Supplementary Note: Sequence variants of a nanobody modeled against an Acidovorax globin

The target was a globin from an unclassified Acidovorax species, a member of a largely helical protein family best known for binding heme. The binder was a nanobody, a single antibody domain that contacts its target mainly through three loops, CDR1 to CDR3. Structures and binding effects alike were computed, not measured, and remain untested by experiment. Residues are numbered sequentially along each chain as shown.

Target sequence: MPGGPVAAGLRGPAPAGLYQALGEQEGIARLMDDLVERAVKDPRIGPIFQESFKQTKPQALKDSLTAQICLLAGGPCEYDGVDMQSAHMNMKIDKSHFNALVELLQDAMDARRIPFTQQNRLLALLAPMHRDIITVR

Starting design: QVQLQESGGGLVQAGGSLRLSCAASGSNTSSSMMGWYRQAPGKQREFVAISILGRTQYAGSVKGRFTISRDNAKNTVYLQMNSLEPEDTAVYYCNVNALFNPYWGQGTQVTVSA

Here is the predicted structure of the unmutated complex.
Amino acid sequence: MPGGPVAAGLRGPAPAGLYQALGEQEGIARLMDDLVERAVKDPRIGPIFQESFKQTKPQALKDSLTAQICLLAGGPCEYDGVDMQSAHMNMKIDKSHFNALVELLQDAMDARRIPFTQQNRLLALLAPMHRDIITVR
Amino acid sequence: QVQLQESGGGLVQAGGSLRLSCAASGSNTSSSMMGWYRQAPGKQREFVAISILGRTQYAGSVKGRFTISRDNAKNTVYLQMNSLEPEDTAVYYCNVNALFNPYWGQGTQVTVSA
């Protein structure tokens, strides 16, 4: 069994302070919760999220996003336990959808008072994913 | 549309080694989480390993025996499995996560005989 209620031994270097600036695991989870709430209500992308949630619990998406953002930011979060529901959820996010989600993420980060410089550090990590999506379509 | 093709599975005696490969096509995956999960008969799928931006994470049951690596130029992730045990028997799935667009391969069977 891994030791204790806190993950033992953080491995590898972290980006300087980004994980902490996002509020660590709990802060990132709240940020993803806010992002998904905004996304569901947004007329540009809400229907995609609402359709996906007919087959997938919203919490499964939030947990997956939390783990991904945490690991991108250099955090110790375990990707262990992300289930098949979130893994098979193909939301077919294209370029315009991704741009809208970035805008909503910025709004959520502003609402949570994350400093602009740290917001930009996170967005820089996400920008290559935008390129990856575009090269398919 | 990322498409994933696993290979390298098979039958091996306990103590042996296998190397799984997963080639991604249809998109550049260098910035995405790529990883491996496995599912034994009658069990839930479980995390095995991930790689993202030069960092790795392993399930405790495989740490020290399995090594994940990537070749970003070939859009491919590998899983080197050493010191295999019968409990490693499972279908192994490749996964690519680009935040909102997770993709899975069809899986490759690994069978470890006692």

In the starting model, CDR3 supplied the center of the interface. Binder Phe100 sat among target Phe49, Leu61, Leu65, Met91, Ile93 and Leu101, while Leu99 packed against target Leu65 and Gln68 and hydrogen-bonded to Gln68 through its backbone. In CDR2, Ile50 met target Tyr79, Ile52 met Leu72, and the Arg55 side chain bonded to the backbone of Leu71. In CDR1, Ser27 bonded to the backbone of target Asp132 and Ser31 lay against Pro128. Framework residue Trp104 covered target Met84 and Ala87. Each variant below carried two substitutions and was compared with the parent, the best design up to that point.

The first variant combined isoleucine 50 to phenylalanine in CDR2 with leucine 99 to histidine in CDR3. In the parent, Ile50 packed against target Tyr79, and Leu99 held Leu65 and Gln68. Predicted affinity decreased greatly, and the parent was kept. The model no longer placed the binder dependably, so no new contacts could be read. A plausible factor was the polarity of histidine, which suits a leucine's greasy surroundings poorly.

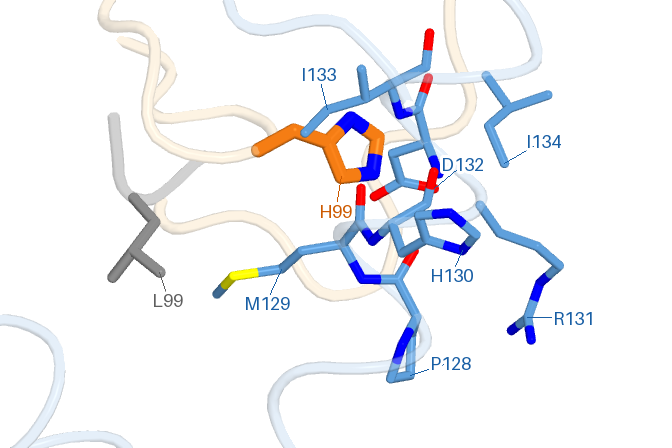
Close-up of leucine 99 to histidine, laid onto the earlier design's pose, near target Pro128 to Ile134; old side chain gray, new one orange, target residues blue. Only one of the repeated predictions is pictured each time, with dashes for its possible hydrogen bonds; some don't hold up in repeat predictions, and the text doesn't count them.

The next variant paired serine 31 to glycine in CDR1 with isoleucine 52 to leucine in CDR2. Ser31 had packed on target Pro128, and Ile52 on Leu72. Predicted binding was stronger, and this variant became the parent. Gly31 kept only marginal contact with Pro128 and Met129, whereas Leu52 touched both Leu10 and Leu72. Elsewhere, Ser27 and Ser32 bonded to the Asp132 side chain, and Ala98 packed on that residue. Leucine's shape may have suited this hydrophobic patch, but the two substitutions were not separated.

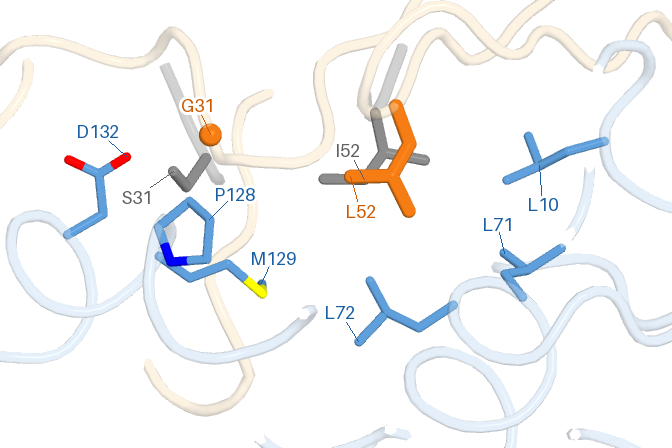
Close-up of serine 31 to glycine and isoleucine 52 to leucine, with target Leu10, Leu71, Leu72, Pro128, Met129 and Asp132.

Arginine 55 to serine and leucine 99 to valine were then tested together. Arg55 packed along target residues Leu10 to Ala14 and bonded to the backbone of Leu72; Leu99 packed on Leu65, Gln68, Met129 and Ile133. The variant ranked far lower than its parent, which was retained. No reliable binding pose emerged. Both replacements were smaller than the residues they displaced, so lost contact area was a likely contributor, although neither could be blamed alone.

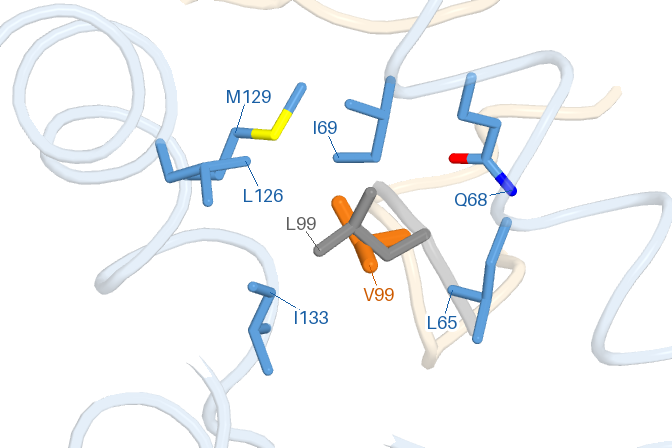
Close-up of leucine 99 to valine, with target Leu65, Gln68, Ile69, Leu126, Met129 and Ile133.

Another variant carried serine 27 to asparagine in CDR1 and phenylalanine 100 to aspartate in CDR3. Ser27 bonded to target Asp132, while Phe100 occupied the hydrophobic pocket formed by Phe49, Leu61, Leu65, Met91, Ile93, Leu101 and Ile133. Predicted binding was much weaker, leaving the parent in place. The modeled pose could not be trusted, so contacts were not interpretable. Placing a negative charge among hydrophobic side chains probably carried a heavy cost.

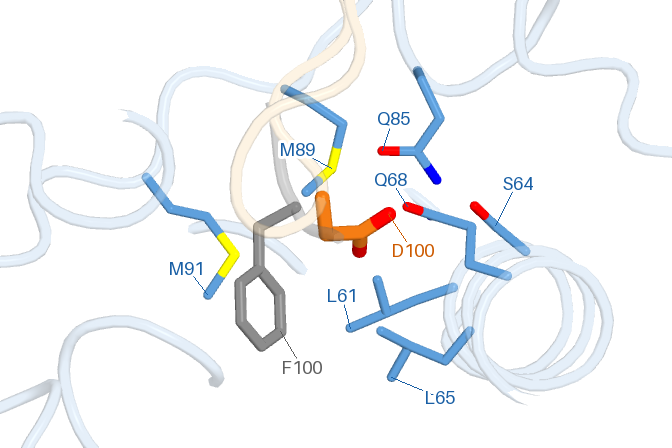
Close-up of phenylalanine 100 to aspartate, laid onto the earlier design's pose, with target Leu61, Ser64, Leu65, Gln68, Gln85, Met89 and Met91.

Glycine 54 to aspartate in CDR2 was combined with proline 102 to threonine in CDR3. Gly54 had no steady target contact, and Pro102 only grazed Met89. Predicted affinity increased greatly, and the variant became the new parent. Thr102 packed on target Ala87, His88 and Met89 and formed a backbone-to-backbone hydrogen bond with Met89; Asp54 made only slight contact with Arg11 and Gly12. The pose also shifted, bringing the backbones of Ser30, Gly31 and Ser32 into hydrogen bonds with Asp132. Proline lacks a backbone N–H, so threonine may have suited the pairing at Met89 better, though the gain belonged to the pair.

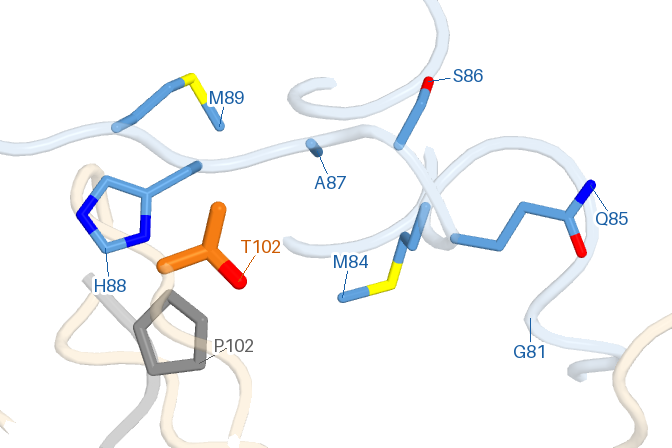
Close-up of proline 102 to threonine, with target Gly81, Met84, Gln85, Ser86, Ala87, His88 and Met89.

Next came leucine 53 to methionine in CDR2 with phenylalanine 100 to leucine in CDR3. Leu53 rested on target Pro128; Phe100 filled the pocket of Leu35, Phe49, Leu65, Ile93, Leu101 and Ile133. The variant ranked lower, and the parent stood. Met53 moved to Leu125, and Leu100 kept much of the pocket but not Leu35 or Ile133. The pose shifted as well, losing the three CDR1 backbone bonds to Asp132. Leucine is smaller than phenylalanine and lacks its aromatic ring, which may have left the pocket less well filled.

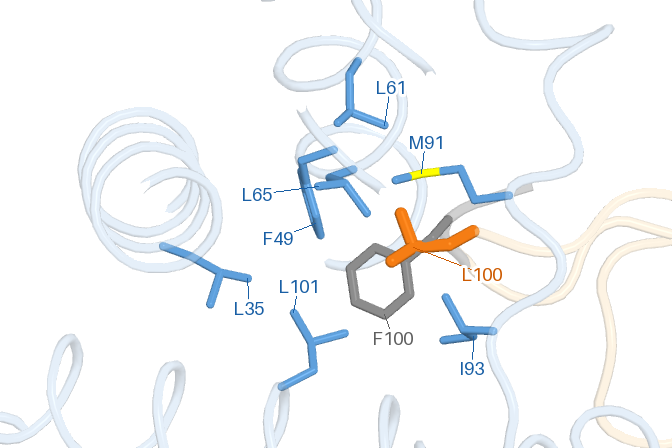
Close-up of phenylalanine 100 to leucine, with target Leu35, Phe49, Leu61, Leu65, Met91, Ile93 and Leu101.

Leucine 52 to histidine and leucine 99 to tyrosine formed the following variant. Leu52 packed on target Gln68, Leu71, Leu72 and Met129, and Leu99 on Leu65 and Ile133, with its backbone bonded to Gln68. Predicted affinity fell sharply, so the parent carried on. The model could not settle on a binding pose. Tyrosine is bulkier than leucine and histidine more polar, so either change may have disturbed these hydrophobic contacts.

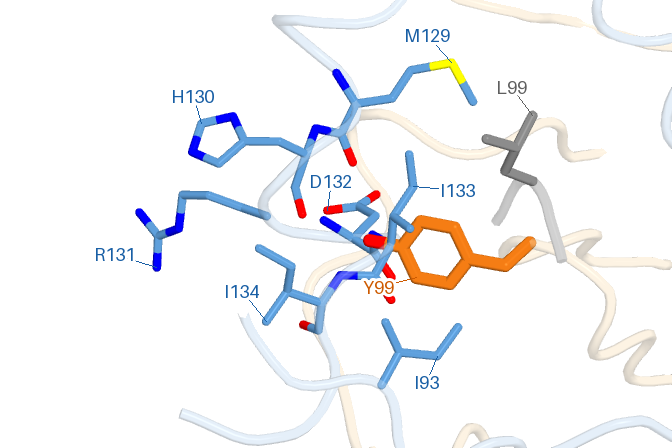
Close-up of leucine 99 to tyrosine, laid onto the earlier design's pose, with target Ile93 and Met129 to Ile134.

The variant after it joined aspartate 54 to glutamate with leucine 99 to glutamate. Asp54 touched target Arg11 and Gly12 only lightly, whereas Leu99 sat against Leu65 and Ile133. Much weaker binding was predicted, and the parent was unchanged. Again there was no dependable pose. Since the first substitution preserved the charge, the more likely problem was a new carboxylate facing the hydrophobic residues around position 99.

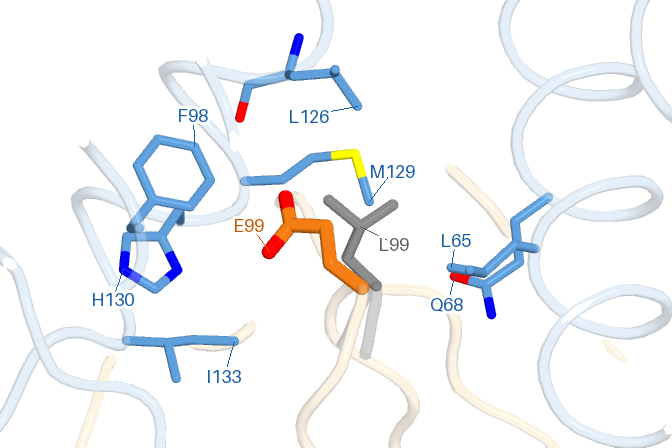
Close-up of leucine 99 to glutamate, with target Leu65, Gln68, Phe98, Leu126, Met129, His130 and Ile133.

Two neighbors in CDR3 were then changed at once: leucine 99 to lysine and phenylalanine 100 to leucine. Leu99 contacted target Leu65, Ile133 and Gln68; Phe100 filled the adjacent pocket. The result ranked far below the parent, which was retained. Here a pose was resolved: the Lys99 side chain bonded to the backbone of Asp132 and packed on Ile133 and Thr135, while Leu100 reached only Met91 and Ile93. The new polar contact apparently did not repay the lost hydrophobic packing.

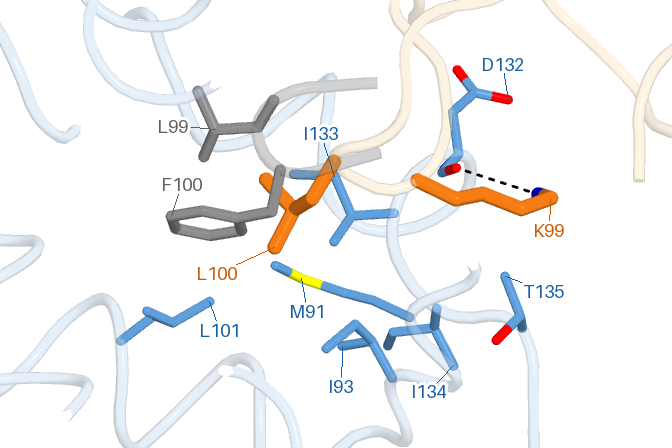
Close-up of phenylalanine 100 to leucine and leucine 99 to lysine, with target Met91, Ile93, Leu101, Asp132, Ile133, Ile134 and Thr135.

Aspartate 54 to tyrosine was tried with tyrosine 103 to serine. Asp54 barely met target Arg11 and Gly12, while Tyr103, at the end of CDR3, packed on and bonded to Asn90. Predicted binding weakened greatly, and the parent remained. Tyr54 gained extensive contacts, from Gly12 to Pro15 and from Leu71 to Gly74, but Ser103 had no steady contact. The pose shifted, and the CDR1 backbone bonds to Asp132 disappeared. The added contacts at position 54 do not explain the decline; the losses elsewhere may.

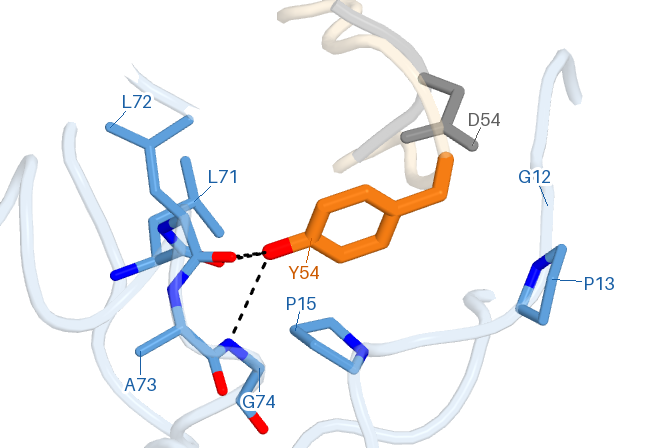
Close-up of aspartate 54 to tyrosine, with target Gly12, Pro13, Pro15, Leu71, Leu72, Ala73 and Gly74.

Serine 30 to arginine in CDR1 accompanied alanine 98 to glycine in CDR3. Both original residues met target Asp132, Ser30 through a backbone hydrogen bond and Ala98 by packing. Predicted affinity decreased, and the parent was kept. Arg30 formed a salt bridge with Asp132, and the Gly98 backbone bonded to Gln68, but the pose shifted and Ser32 lost its bonds to Asp132. The favorable charge pairing seemingly failed to offset those losses.

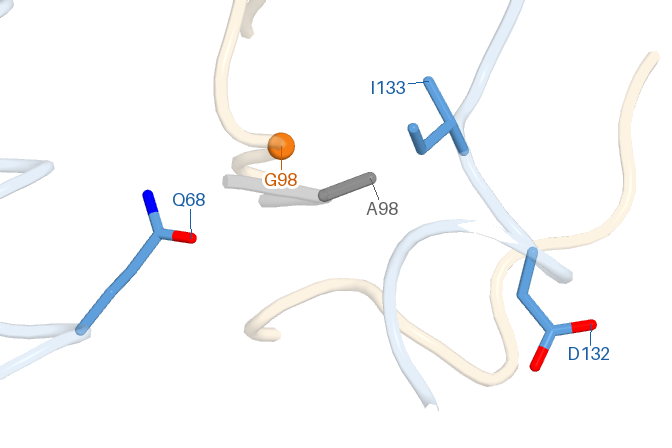
Close-up of alanine 98 to glycine, with target Gln68, Asp132 and Ile133.

Threonine 29 to valine and threonine 102 to glutamine followed. Thr29 only brushed target Asp132, whereas Thr102 packed on Ala87, His88 and Met89 and paired with the Met89 backbone. The variant ranked far lower, so the parent held. Val29 still only brushed Asp132. Gln102 retained the backbone pairing but lost the packing, and the CDR1 backbone bonds to Asp132 were gone. Glutamine's longer polar side chain may have fitted this spot less well than compact threonine.

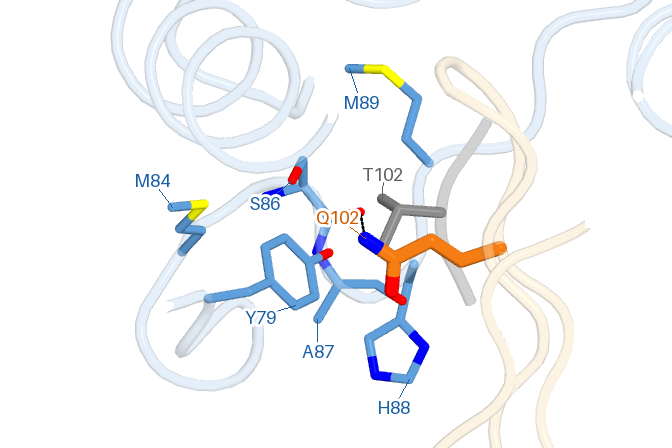
Close-up of threonine 102 to glutamine, with target Tyr79, Met84, Ser86, Ala87, His88 and Met89.

Tyrosine 58 to tryptophan, at the end of CDR2, was combined with tyrosine 103 to asparagine. Tyr58 had no steady target contact, and Tyr103 packed on and bonded to Asn90. Predicted affinity increased, and this variant became the parent. Trp58 packed on target Gly9, Leu10 and Arg11, with backbone pairing to Ala8 and Gly9; Asn103 instead bonded to His88. Thr56 also gained backbone pairing with Arg11. Tryptophan's large aromatic surface probably helped cover this strand, although the contribution of Asn103 was not isolated.

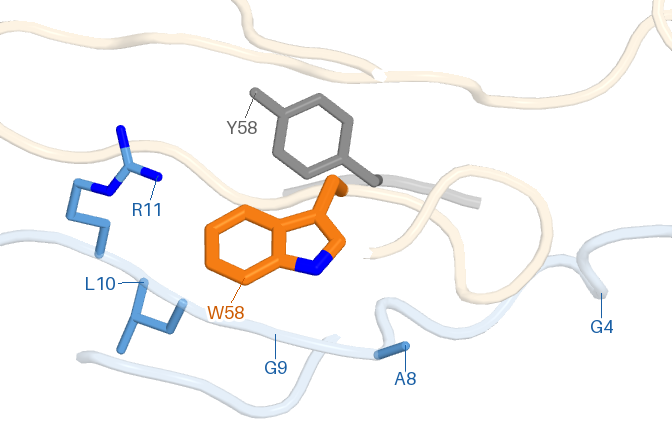
Close-up of tyrosine 58 to tryptophan, with target Gly4, Ala8, Gly9, Leu10 and Arg11.

Leucine 52 to alanine was next paired with phenylalanine 100 to leucine. Leu52 packed on target Leu71, Leu72 and Met129, and Phe100 on its full hydrophobic pocket, including Ile133. Predicted binding became much weaker, and the parent was retained. Ala52 scarcely reached Leu71 and Leu72, while Leu100 kept every pocket contact except Ile133. The pose shifted, and Ser32 lost its bonds to Asp132. Reduced side-chain size at both positions was a reasonable explanation.

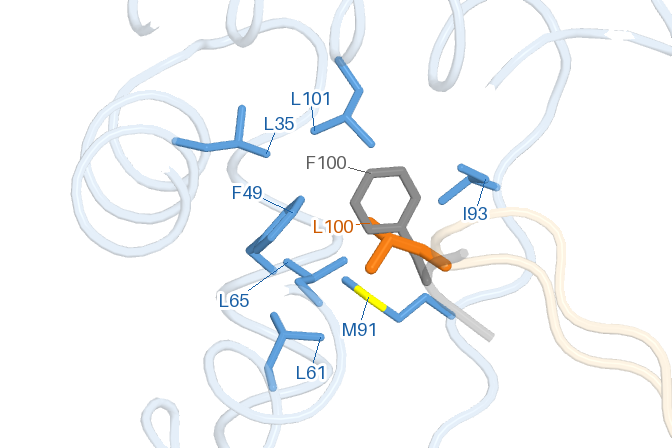
Close-up of phenylalanine 100 to leucine, with target Leu35, Phe49, Leu61, Leu65, Met91, Ile93 and Leu101.

Isoleucine 50 to leucine and leucine 52 to isoleucine exchanged two side chains of equal size. Ile50 touched target Leu71 and Tyr79; Leu52 touched Leu71, Leu72 and Met129. The pair ranked lower than the parent, which stayed in place. Leu50 lost Tyr79, and Ile52 kept only Leu72. Since hydrophobicity was largely preserved, side-chain shape was the likelier cause.

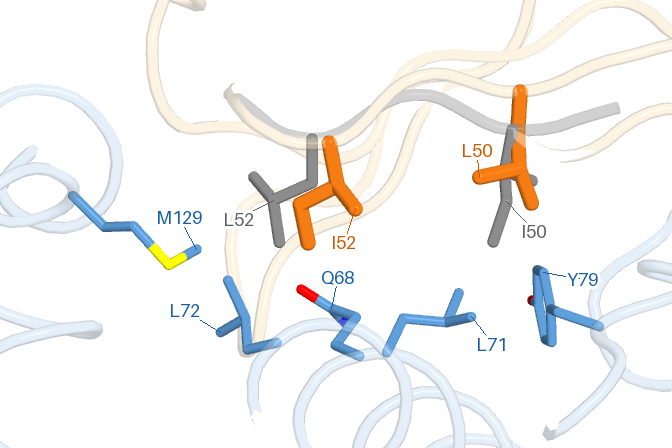
Close-up of leucine 52 to isoleucine and isoleucine 50 to leucine, with target Gln68, Leu71, Leu72, Tyr79 and Met129.

Glycine 31 to glutamate was tested with leucine 99 to threonine. The Gly31 backbone bonded to target Asp132, and Leu99 packed on Leu65 and Ile133 while its backbone bonded to Gln68. Predicted affinity dropped steeply, and the parent was not replaced. Glu31 packed on Pro128; Thr99 bonded to Ser64 and Gln68 and packed on Met84. The pose shifted, and the Ser32 backbone bond to Asp132 was lost. Placing a negative charge near Asp132 may have been unfavorable, as may losing leucine's hydrophobic contacts.

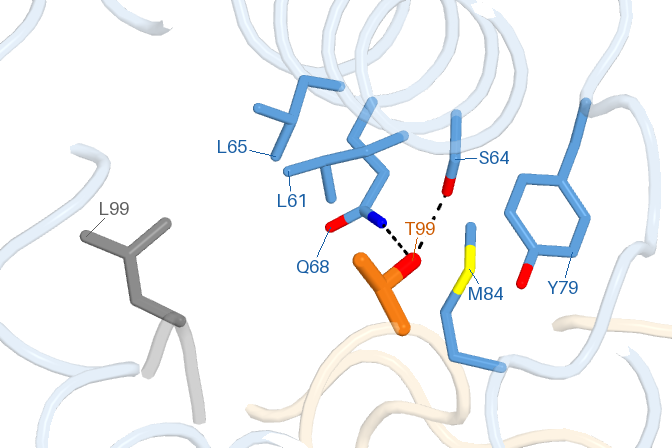
Close-up of leucine 99 to threonine, the old binder laid onto the new pose, with target Leu61, Ser64, Leu65, Gln68, Tyr79 and Met84.

The overall best design was therefore the variant with Trp58 and Asn103, which also carried Gly31, Leu52, Asp54 and Thr102. It ranked far higher than the starting design, with a confidently modeled interface.

Final design: QVQLQESGGGLVQAGGSLRLSCAASGSNTSGSMMGWYRQAPGKQREFVAISLLDRTQWAGSVKGRFTISRDNAKNTVYLQMNSLEPEDTAVYYCNVNALFNTNWGQGTQVTVSA

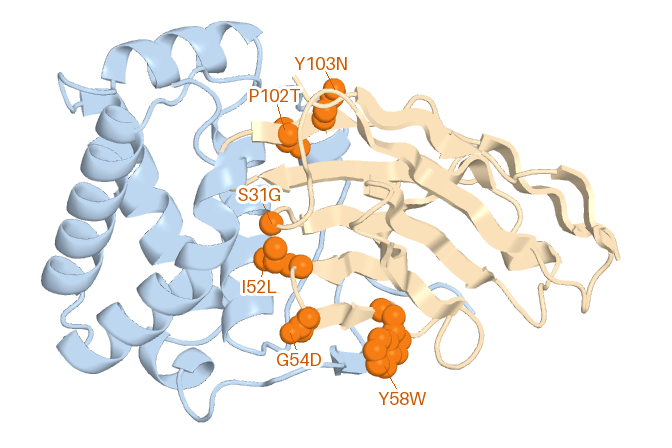
The whole final complex, with the target pale blue, the binder pale orange, and side chains that differ from the start shown as orange spheres.

Taken together, the predictions favor a hydrophobic CDR3 center. Position 99 appears to need leucine against target Leu65 and Ile133: histidine, valine, tyrosine, glutamate, lysine and threonine all accompanied large losses, though always beside a second substitution. Position 100 favors phenylalanine in the pocket around Phe49, Leu65, Ile93 and Leu101. Aspartate there coincided with a severe loss, and every variant with leucine also ranked lower. In CDR2, isoleucine 50 and leucine 52 are favored against Leu71, Leu72 and Tyr79, while tryptophan 58 offers broad aromatic cover for the strand at Gly9 to Arg11. Arginine 55 is worth keeping, although its only replacement, serine, was tested alongside a change at Leu99.

At the edges, the predictions favor compact threonine 102 beside Ala87 to Met89, and a CDR1 that leaves glycine 31 and serine 32 free to bond with Asp132. Asparagine 103 and aspartate 54 belong to the best design, but their separate value is unresolved. What to avoid is charge or excess polarity in the hydrophobic center, undersized side chains at positions 52 and 100, and new contacts bought by shifting the pose: Tyr54 and Arg30 both gained interactions in variants that nevertheless ranked lower.